Tuning a nanobody against a DUF3263 domain-containing protein

A histidine sits at the end of one of the target's helices, offering a ring that can both pack and hydrogen bond. The site around it, on a DUF3263 domain-containing protein, mixes hydrophobic and charged side chains across helices and loops. The binder is a 117-residue nanobody.

Target sequence: MALGGEESEQRRRFADSLRHADVSIEELWLRYFTLGGHAGQFEVEAYIHGAIALPALQRDILAHALNERLDELHSGAPRAPYSVDSPREAPDQTPDDEAGGQAGGGPEKESGER

Starting nanobody: QVQLQESGGGLVQAGGSLRLSCAASGSISGITSMGWYRQAPGKQRELVAVIIRTTPAYADSVKGRFTISRDNAKNTVYLQMDSLRPEDTAVYYCNAYVRSSPFEEYWGQGTQVTVSS

Computed backbone of the complex, before any changes:
């Protein structure tokens, strides 16, 4: 089935970000493992090639590991995307990324119901 | 800097066989995997088969019909394609990953495989 287009796109974008990250696949896998990843290095390499699928959590841990490296490098390269297979929790990025430390006053105090 | 040269594509009748070859040259000592992808008209490029170090992996659609092999002495990967079907019609691309920092991926120019019924 060709229904893996979104996963294939995630993998493709992951691979593109990886090319900018100054990280070997072995180092990437170690970071992924340290963050709680469960796939072995062969499975990660096979995923990058598109030979196997990984569960969404494992794909997201892998993306996080890569993005941490890009942040260490202060790289302007595109970050690896997270899974789009989790519509129940479609996070628009780390929701409390903390970037919202500024006082974003919410529209509270709307006692009226409407 | 790796160059990949594919050969072996062509026209074949359904049920037939073809063997693709891809020779790697250049800075090849760091190659950790080689494999084949394909792209049919109107479709996204998809993996067909890859050898990661010494272990092959295949897409489900080709298991049992295609065999990937690698001759390390010649730095050449082969794809034996048996029991070909019209849906195998595509441009087949050779791919190689190189162990480096940053990560490097190389592609061949592609070779057309057309399976007619």
């Amino acid at each position: 089935m060709a229904l893996g287009g979104e996963e294939s796109e995630q993998r493709r974008r992951f691979a593109d970000s990886l090319r900018h990250a100054d990280v070997s696949i072995e180092e990437l896998w170690l970071r992924y493992f340290t963050l709680g990843g469960h796939a072995g290095q062969f499975e990660v390499e096979a995923y990058i090639h598109g030979a196997i699928a990984l569960p969404a959590l494992q794909r997201d841990i892998l993306a996080h590991a890569l993005n941490e490296r890009l942040d260490e490098l202060h790289s302007g390269a595109p970050r690896a995307p997270y899974s789009v297979d989790s519509p129940r929790e479609a996070p628009d990025q780390t929701p409390d990324d903390e970037a919202g430390g500024q006082a974003g006053g919410g529209p509270e105090k709307e006692s009226g119901e409407r | 800097q790796v160059q990949l040269q594919e050969s072996g594509g062509g026209l074949v009748q359904a049920g037939g066989s073809l063997r693709l070859s891809c020779a790697a040259s250049g800075s090849i000592s760091g190659i950790t995997s080689m494999g084949w992808y394909r792209q049919a008209p109107g479709k996204q490029r998809e993996l067909v088969a890859v050898i990661i170090r010494t272990t092959p992996a295949y897409a489900d659609s080709v298991k049992g019909r295609f065999t990937i092999s690698r001759d390390n002495a010649k730095n050449t990967v082969y794809l034996q394609m048996d029991s070909l079907r019209p849906e195998d019609t595509a441009v087949y691309y050779c791919n190689a990953y190189v162990r480096s920092s940053p990560f490097e991926e190389y592609w061949g120019q592609g070779t057309q495989v057309t399976v007619s019924s």

All structures and binding changes here are computed, and none has been checked by measurement. Numbering runs sequentially along each chain, with no antibody scheme. Mutations are always in the nanobody, and each step is compared with the working design, meaning the best so far. Initially that is the starting sequence, which has no reliable modelled pose.

Step 1. Introduce Ser100 to Pro in CDR3 and what you get is a predicted decline in binding. Proline restricts the backbone, but neither version docks convincingly, so there are no contacts to explain the result. Ser100 stays.

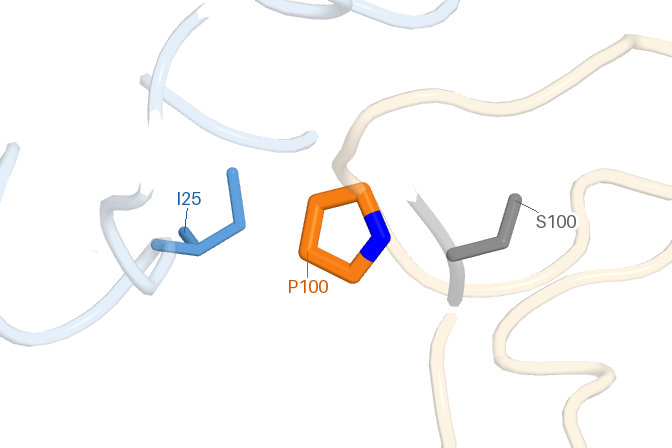
Ser100 to Pro near target Ile25, with the old side chain in gray, the new one in orange and the target in blue. Dashes in these pictures mark polar contacts in a single prediction; the text goes by what most predictions agree on, which may be fewer bonds.

Step 2. With Gly30 to Ser in CDR1 and Arg99 to Ser and Pro102 to Thr in CDR3, predicted affinity rises. A credible pose appears, in which Ser99 packs against target Ile25 and hydrogen bonds to its backbone. Thr102 grazes target Asp22, Val23 and Ser24, while Ser30 makes no lasting contact. A small polar residue may approach that backbone more easily than arginine, though the credit is shared. All three enter the working design.

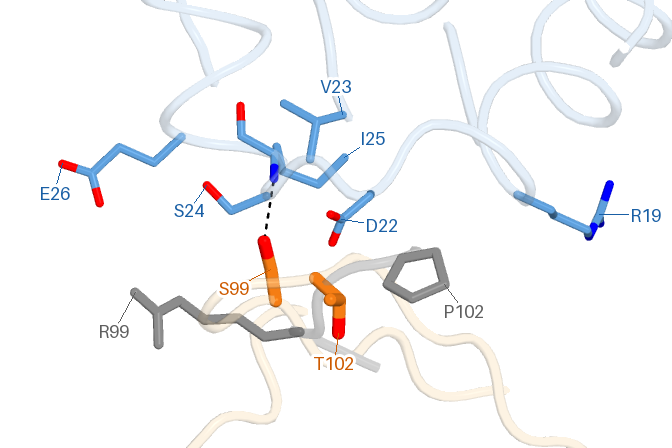
Pro102 to Thr and Arg99 to Ser beside target Asp22, Val23, Ser24 and Ile25.

Step 3. Swapped into the working design, Ile28 to Thr in CDR1 boosts predicted binding. Neither residue holds a contact with the target, but over in CDR3, Phe103 now packs against target Arg19. The effect is presumably indirect, and Thr28 is kept.

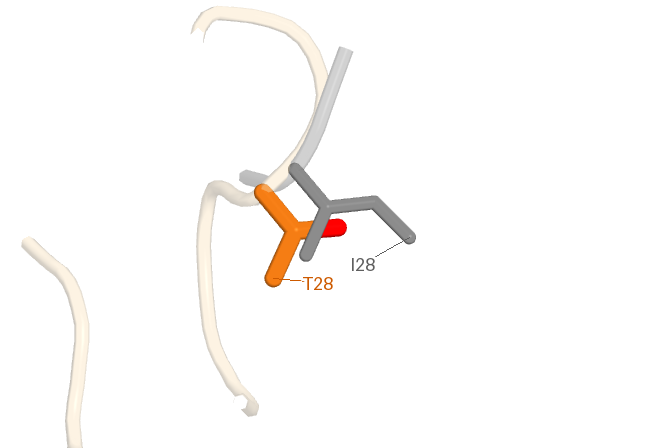
Ile28 to Thr, with no target residue near enough to draw.

Step 4. Try Ala57 to Ile in CDR2 and you get weaker predicted binding. Alanine only brushes target Phe42 and Ala51, whereas isoleucine packs against both. However, framework Leu47 loses its packing on target His49, so the local gain may cost a better fit elsewhere. Ala57 stays.

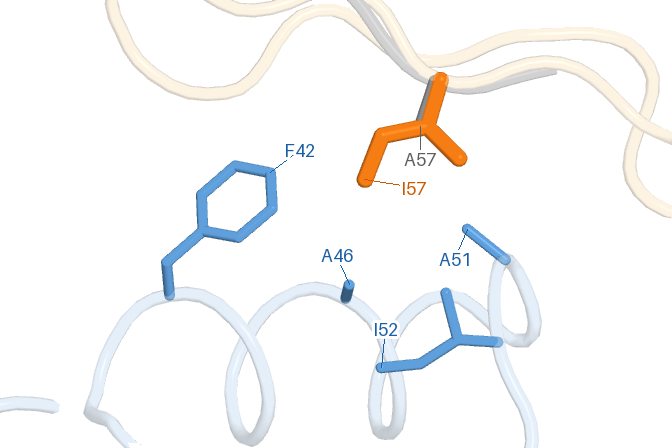
Ala57 to Ile among target Phe42, Ala46, Ala51 and Ile52.

Step 5. With Ile52 to His and Thr55 to Tyr in CDR2, plus Ser101 to Tyr in CDR3, computed affinity falls sharply. No reliable pose remains. The nanobody's Ile52 had rested on target Phe42, Glu45, Ala46 and His49, and Thr55 on Phe42, while Ser101 only skimmed the loop at target Asp22 to Ser24. Three new rings may be too bulky for these spots, and all are dropped.

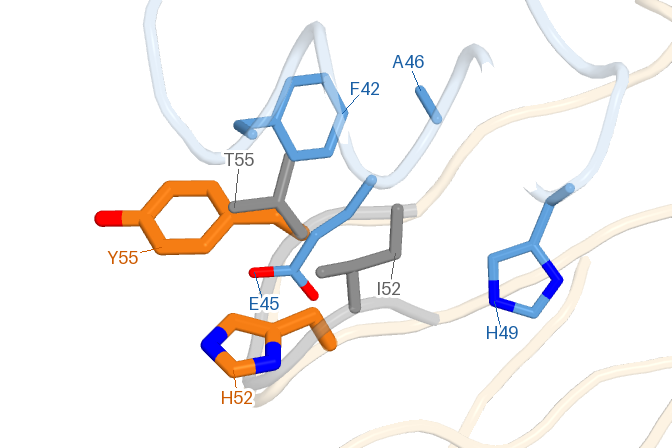
Ile52 to His and Thr55 to Tyr against target Phe42, Glu45, Ala46 and His49.

Step 6. Added together, Thr28 to Val, Thr54 to Glu, Tyr97 to Leu and Thr102 to Pro badly impair predicted binding. Positions 28 and 54 make no steady contact before or after. In CDR3, Tyr97 had packed on target Ile48 and His49, but leucine keeps only His49, and proline loosens the packing Thr102 had on target Asp22. Either loss could contribute. The set is discarded.

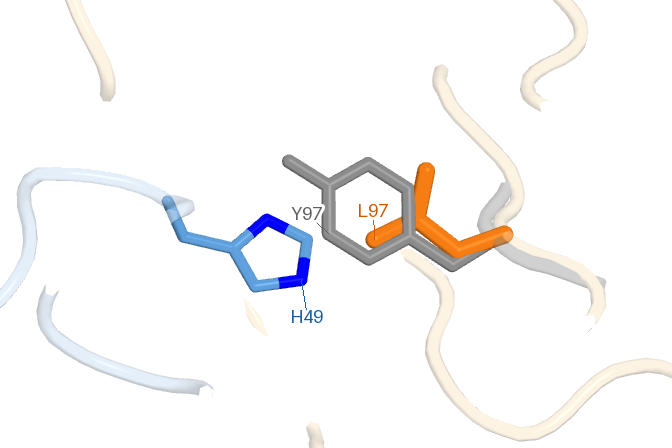
Tyr97 to Leu next to target His49.

Step 7. Introduce Asn95 to Leu, Ser99 to Gly and Glu105 to Phe, all in CDR3, and the result is a steep predicted decline. The model no longer settles on a pose. Asn95 had only grazed target His49, but Ser99 bonded to the backbone of target Ile25, and Glu105 formed a salt bridge with target Arg19. Removing a hydroxyl and a charge together is a plausible cause. Nothing is kept.

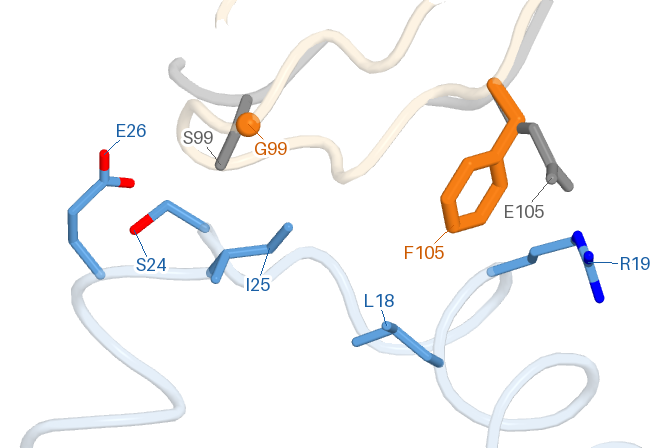
Glu105 to Phe and Ser99 to Gly near target Arg19, Ser24 and Ile25.

Step 8. With Arg53 to Gly, Pro56 to Ala and Ala57 to Ile in CDR2, plus Tyr97 to Leu, predicted affinity goes up. Position 53 gives up a salt bridge to target Glu45, and position 56 its light touch on target Phe42. Ile57 packs on target Phe42 and Ala51, while Leu97 trades target Ile48 for Glu45 and keeps His49. Framework Leu47 leaves target His49 and Gly50, but Thr32 and Ser33 in CDR1 gain hydrogen bonds to Glu45.

Perhaps removing the arginine frees that carboxylate for the two hydroxyls. Ile57 and Leu97 both appeared in losing variants earlier, so context seems to matter. All four join the working design.

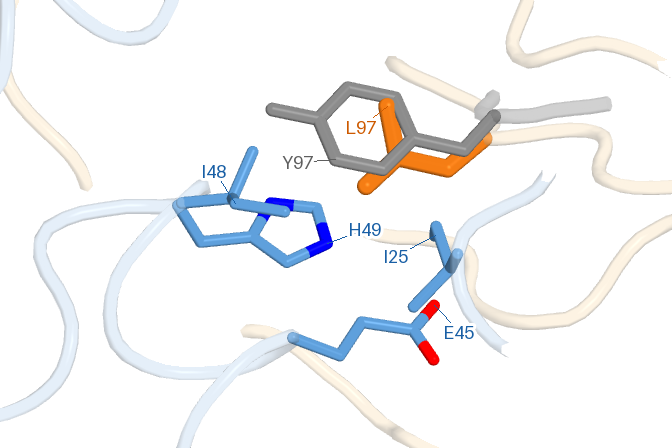
Tyr97 to Leu among target Ile25, Glu45, Ile48 and His49.

Step 9. Swapped in together, Ser33 to Asn, Ile52 to Val and Ser99 to Leu greatly weaken predicted binding. The pose becomes uncertain. Ser33 had hydrogen bonded to target Glu45 and His49, Ile52 had packed on target Phe42, Glu45 and Ala46, and Ser99 had held target Ile25. Enlarging both serines while shortening the isoleucine probably spoils a close fit. All three are rejected.

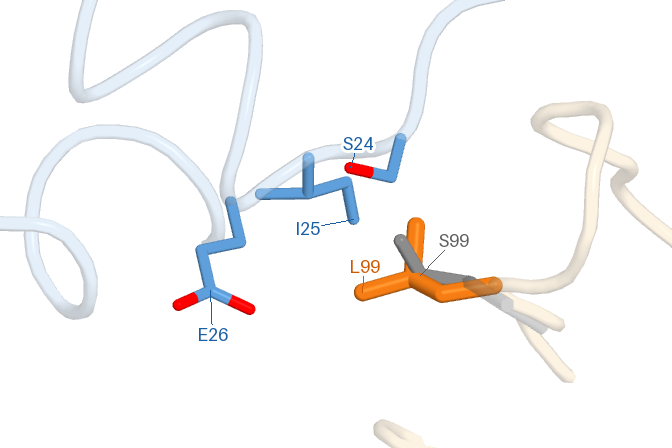
Ser99 to Leu beside target Ser24, Ile25 and Glu26.

Step 10. Make Ile52 to Leu, Ser100 to Arg and Phe103 to Asn and you get a large drop in predicted binding. No dependable pose survives. Phe103 had packed against target Leu18, Arg19, Ile25 and Ile48, with a backbone hydrogen bond to target Val23, and small, polar asparagine is a poor substitute in such greasy surroundings. Ser100 only brushed target Ser24, but the helix packing of Ile52 also changes, so blame cannot be assigned. The working design stands.

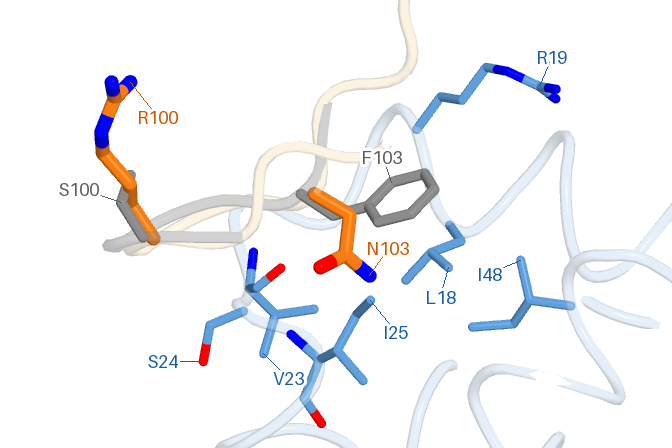
Phe103 to Asn and Ser100 to Arg near target Leu18, Arg19, Ser24, Ile25 and Ile48.

Step 11. With Thr32 to Pro, Ile52 to Leu and Ser101 to Gly, modelled affinity plunges. Docking is again unreliable. Proline lacks the hydroxyl that Thr32 could offer target Glu45, and leucine reshapes the contact with that same helix. Ser101 had bonded backbone to backbone with target Ser24, which glycine could also do, though it may loosen the loop. None is retained.

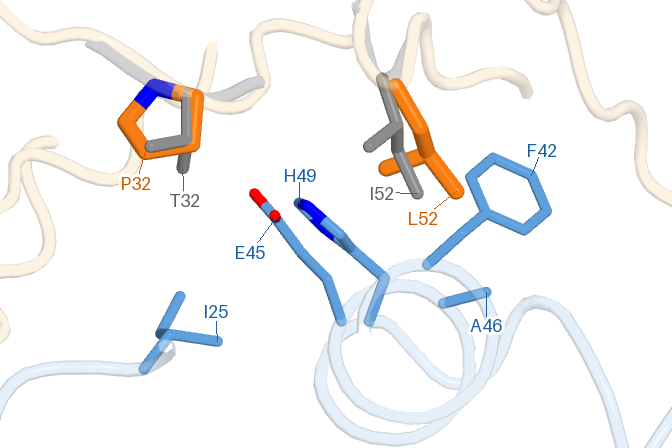
Ile52 to Leu and Thr32 to Pro near target Phe42, Glu45, Ala46 and His49.

Step 12. Combined, Thr55 to Ser, Ser99 to Tyr, Ser101 to Asp and Glu105 to Asn severely impair predicted binding. The model finds no trustworthy pose. The old residues contacted target Phe42, Ile25, Ser24 and Arg19, respectively. Neutral asparagine cannot make the salt bridge, and tyrosine may crowd the spot where serine met the target backbone. These are dropped too.

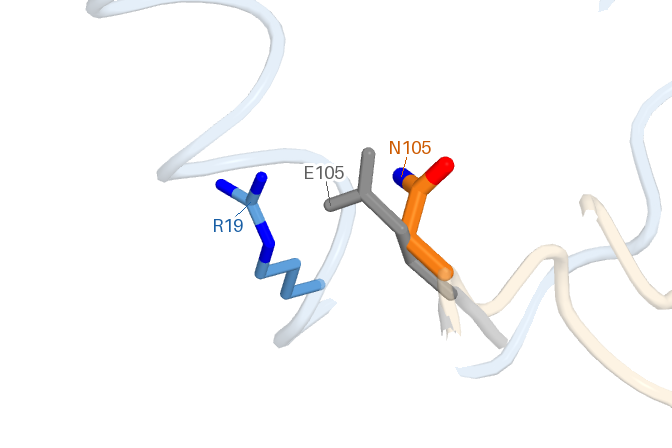
Glu105 to Asn opposite target Arg19.

Step 13. Introduce Thr32 to Tyr, Tyr58 to Thr and Glu105 to Gln and what follows is much poorer predicted binding. There is no convincing pose. Tyr58 in CDR2 had no regular target contact, so suspicion falls on the others: tyrosine puts its hydroxyl much farther out than the threonine that bonded to target Glu45, and glutamine lacks the charge that paired with target Arg19. The working design is unchanged.

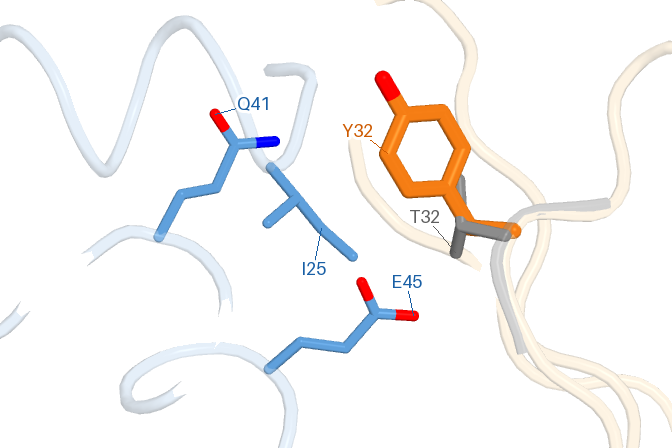
Thr32 to Tyr near target Ile25, Gln41 and Glu45.

Step 14. With Ser33 to His, Leu97 to Gln and Thr102 to Leu, predicted affinity falls steeply. The nanobody adopts a different pose. Positions 33 and 97 leave target Glu45 and His49, with His33 landing on target Ile61 and Gln97 on target Pro55, Leu57 and Gln58. Position 102 moves from target Asp22 to Ala39. These new contacts apparently cannot replace the old ones, and the variant is set aside.

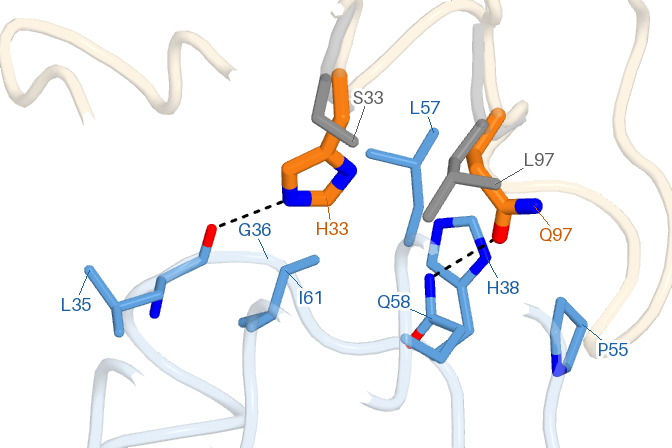
Ser33 to His and Leu97 to Gln near target Pro55, Leu57, Gln58 and Ile61.

Step 15. Swapped into the working design, Thr54 to Gly, Val98 to Ser and Ser101 to His improve predicted binding. Positions 54 and 98 have no steady target contact either way. His101 gives up the backbone bond to target Ser24 and just grazes it and Val23, while Thr102 gains a hydrogen bond to the backbone of target Val23. CDR3 may be settling more comfortably, although no single mutation can be credited. All three carry forward.

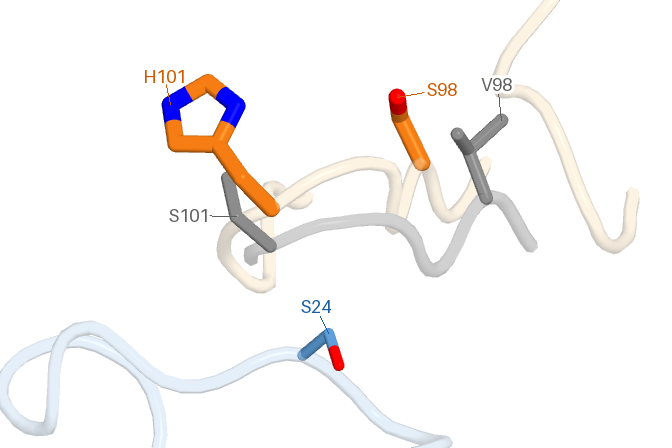
Ser101 to His and Val98 to Ser, shown with target Ser24.

Step 16. Introduce Ile52 to Leu alone and you get a large decline in predicted binding. Isoleucine had packed on target Phe42, Glu45 and Ala46, and with leucine the reliable pose is gone. The two are isomers, so shape seems to matter beyond hydrophobicity. This mutation might also suffice to explain steps 10 and 11. Ile52 stays.

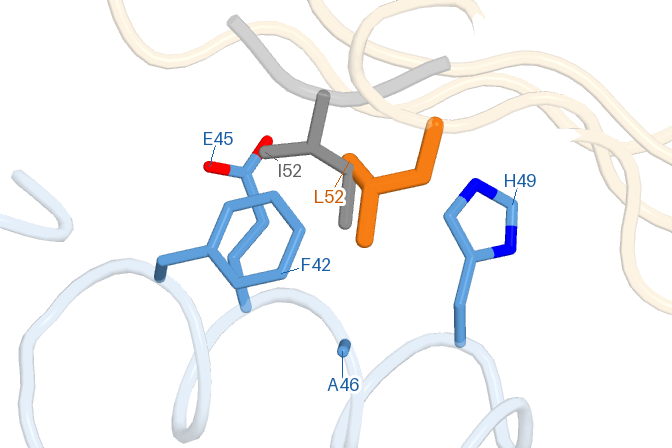
Ile52 to Leu against target Phe42, Glu45, Ala46 and His49.

Step 17. With Ser33 to Gly, Leu97 to Lys and Thr102 to Ile, computed affinity drops heavily. No pose is dependable. Glycine removes the hydroxyl beside target Glu45 and His49, lysine brings a charge where leucine packed on them, and isoleucine replaces the polar residue that met target Asp22 and Val23. Any of these could hurt, and none is kept.

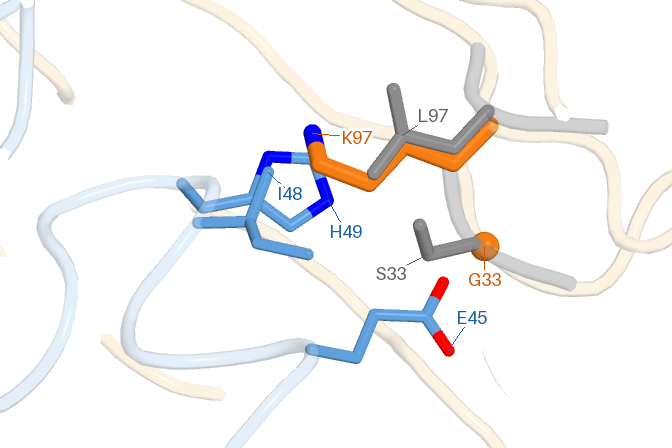
Leu97 to Lys and Ser33 to Gly near target Glu45, Ile48 and His49.

Step 18. On its own, Ser33 to His strongly impairs predicted binding. Serine had hydrogen bonded to target Glu45 and His49 and packed against the latter, whereas the variant has no credible pose. Since asparagine and glycine also appeared in losing variants, the spot probably needs both small size and a hydroxyl. Ser33 stays.

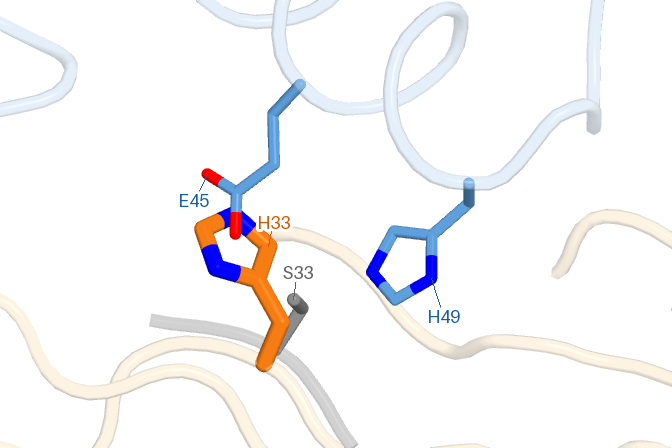
Ser33 to His facing target Glu45 and His49.

Step 19. Introduce Thr102 to Ser, Phe103 to Ser and Glu105 to Tyr and the result is far weaker predicted binding. The pose shifts, neither serine holds a target contact, and Tyr105 merely brushes target Leu57. Losing both the phenylalanine's hydrophobic packing and the salt bridge to target Arg19 probably unseats CDR3. The set is rejected.

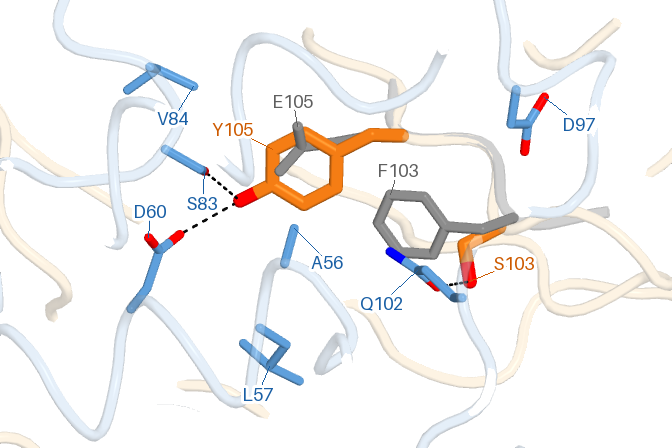
Phe103 to Ser and Glu105 to Tyr, shown with target Ala56, Leu57 and Asp60.

The best design overall comes from step 15 and includes the mutations from steps 2, 3 and 8. It is predicted to bind far better than the start, with a confidently modelled interface.

Final nanobody: QVQLQESGGGLVQAGGSLRLSCAASGSTSSITSMGWYRQAPGKQRELVAVIIGGTAIYADSVKGRFTISRDNAKNTVYLQMDSLRPEDTAVYYCNALSSSHTFEEYWGQGTQVTVSS

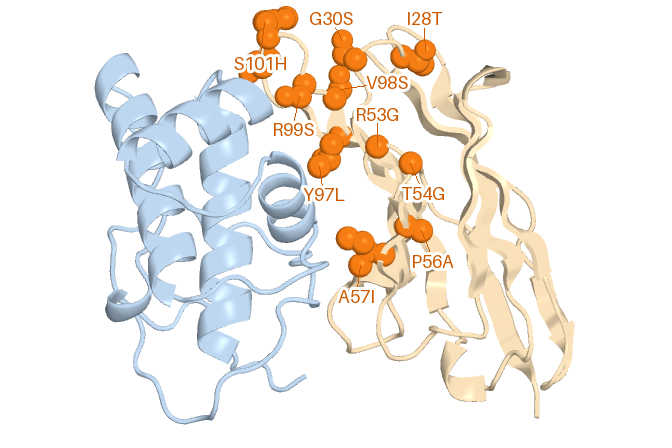
The whole final complex, with the target in pale blue, the nanobody in pale orange and side chains that differ from the start as orange spheres.

So what does this target want? Along the helix carrying target Phe42, Glu45 and His49, the predictions favor small hydroxyl residues beside closely fitted hydrophobic ones. The nanobody's Thr32 and Ser33 hydrogen bond to Glu45, while Ser33 and framework Tyr37 bond to His49. Ile52, Thr55 and Ile57 cover target Phe42, Val50 and Leu97 pack on His49, and Leu47 and Ile57 meet target Ala51. The clearest preferences are Ile52 and Ser33, each supported by a single mutation.

On the other side of the site, the predictions favor small polar residues at nanobody positions 99 and 102, bonding to the backbone of target Ile25 and Val23. They also favor a large hydrophobic ring at 103, against target Leu18, Arg19, Ile25 and Ile48, and a negative charge at 105 for Arg19. These preferences rest on combined mutations and are less certain.

The modelled results argue against adding bulk at nanobody positions 32, 33 or 99, reshaping Ile52, shrinking Phe103 or neutralizing Glu105. Every predicted gain includes mutations at positions left with little or no target contact, so vary those while preserving the anchors.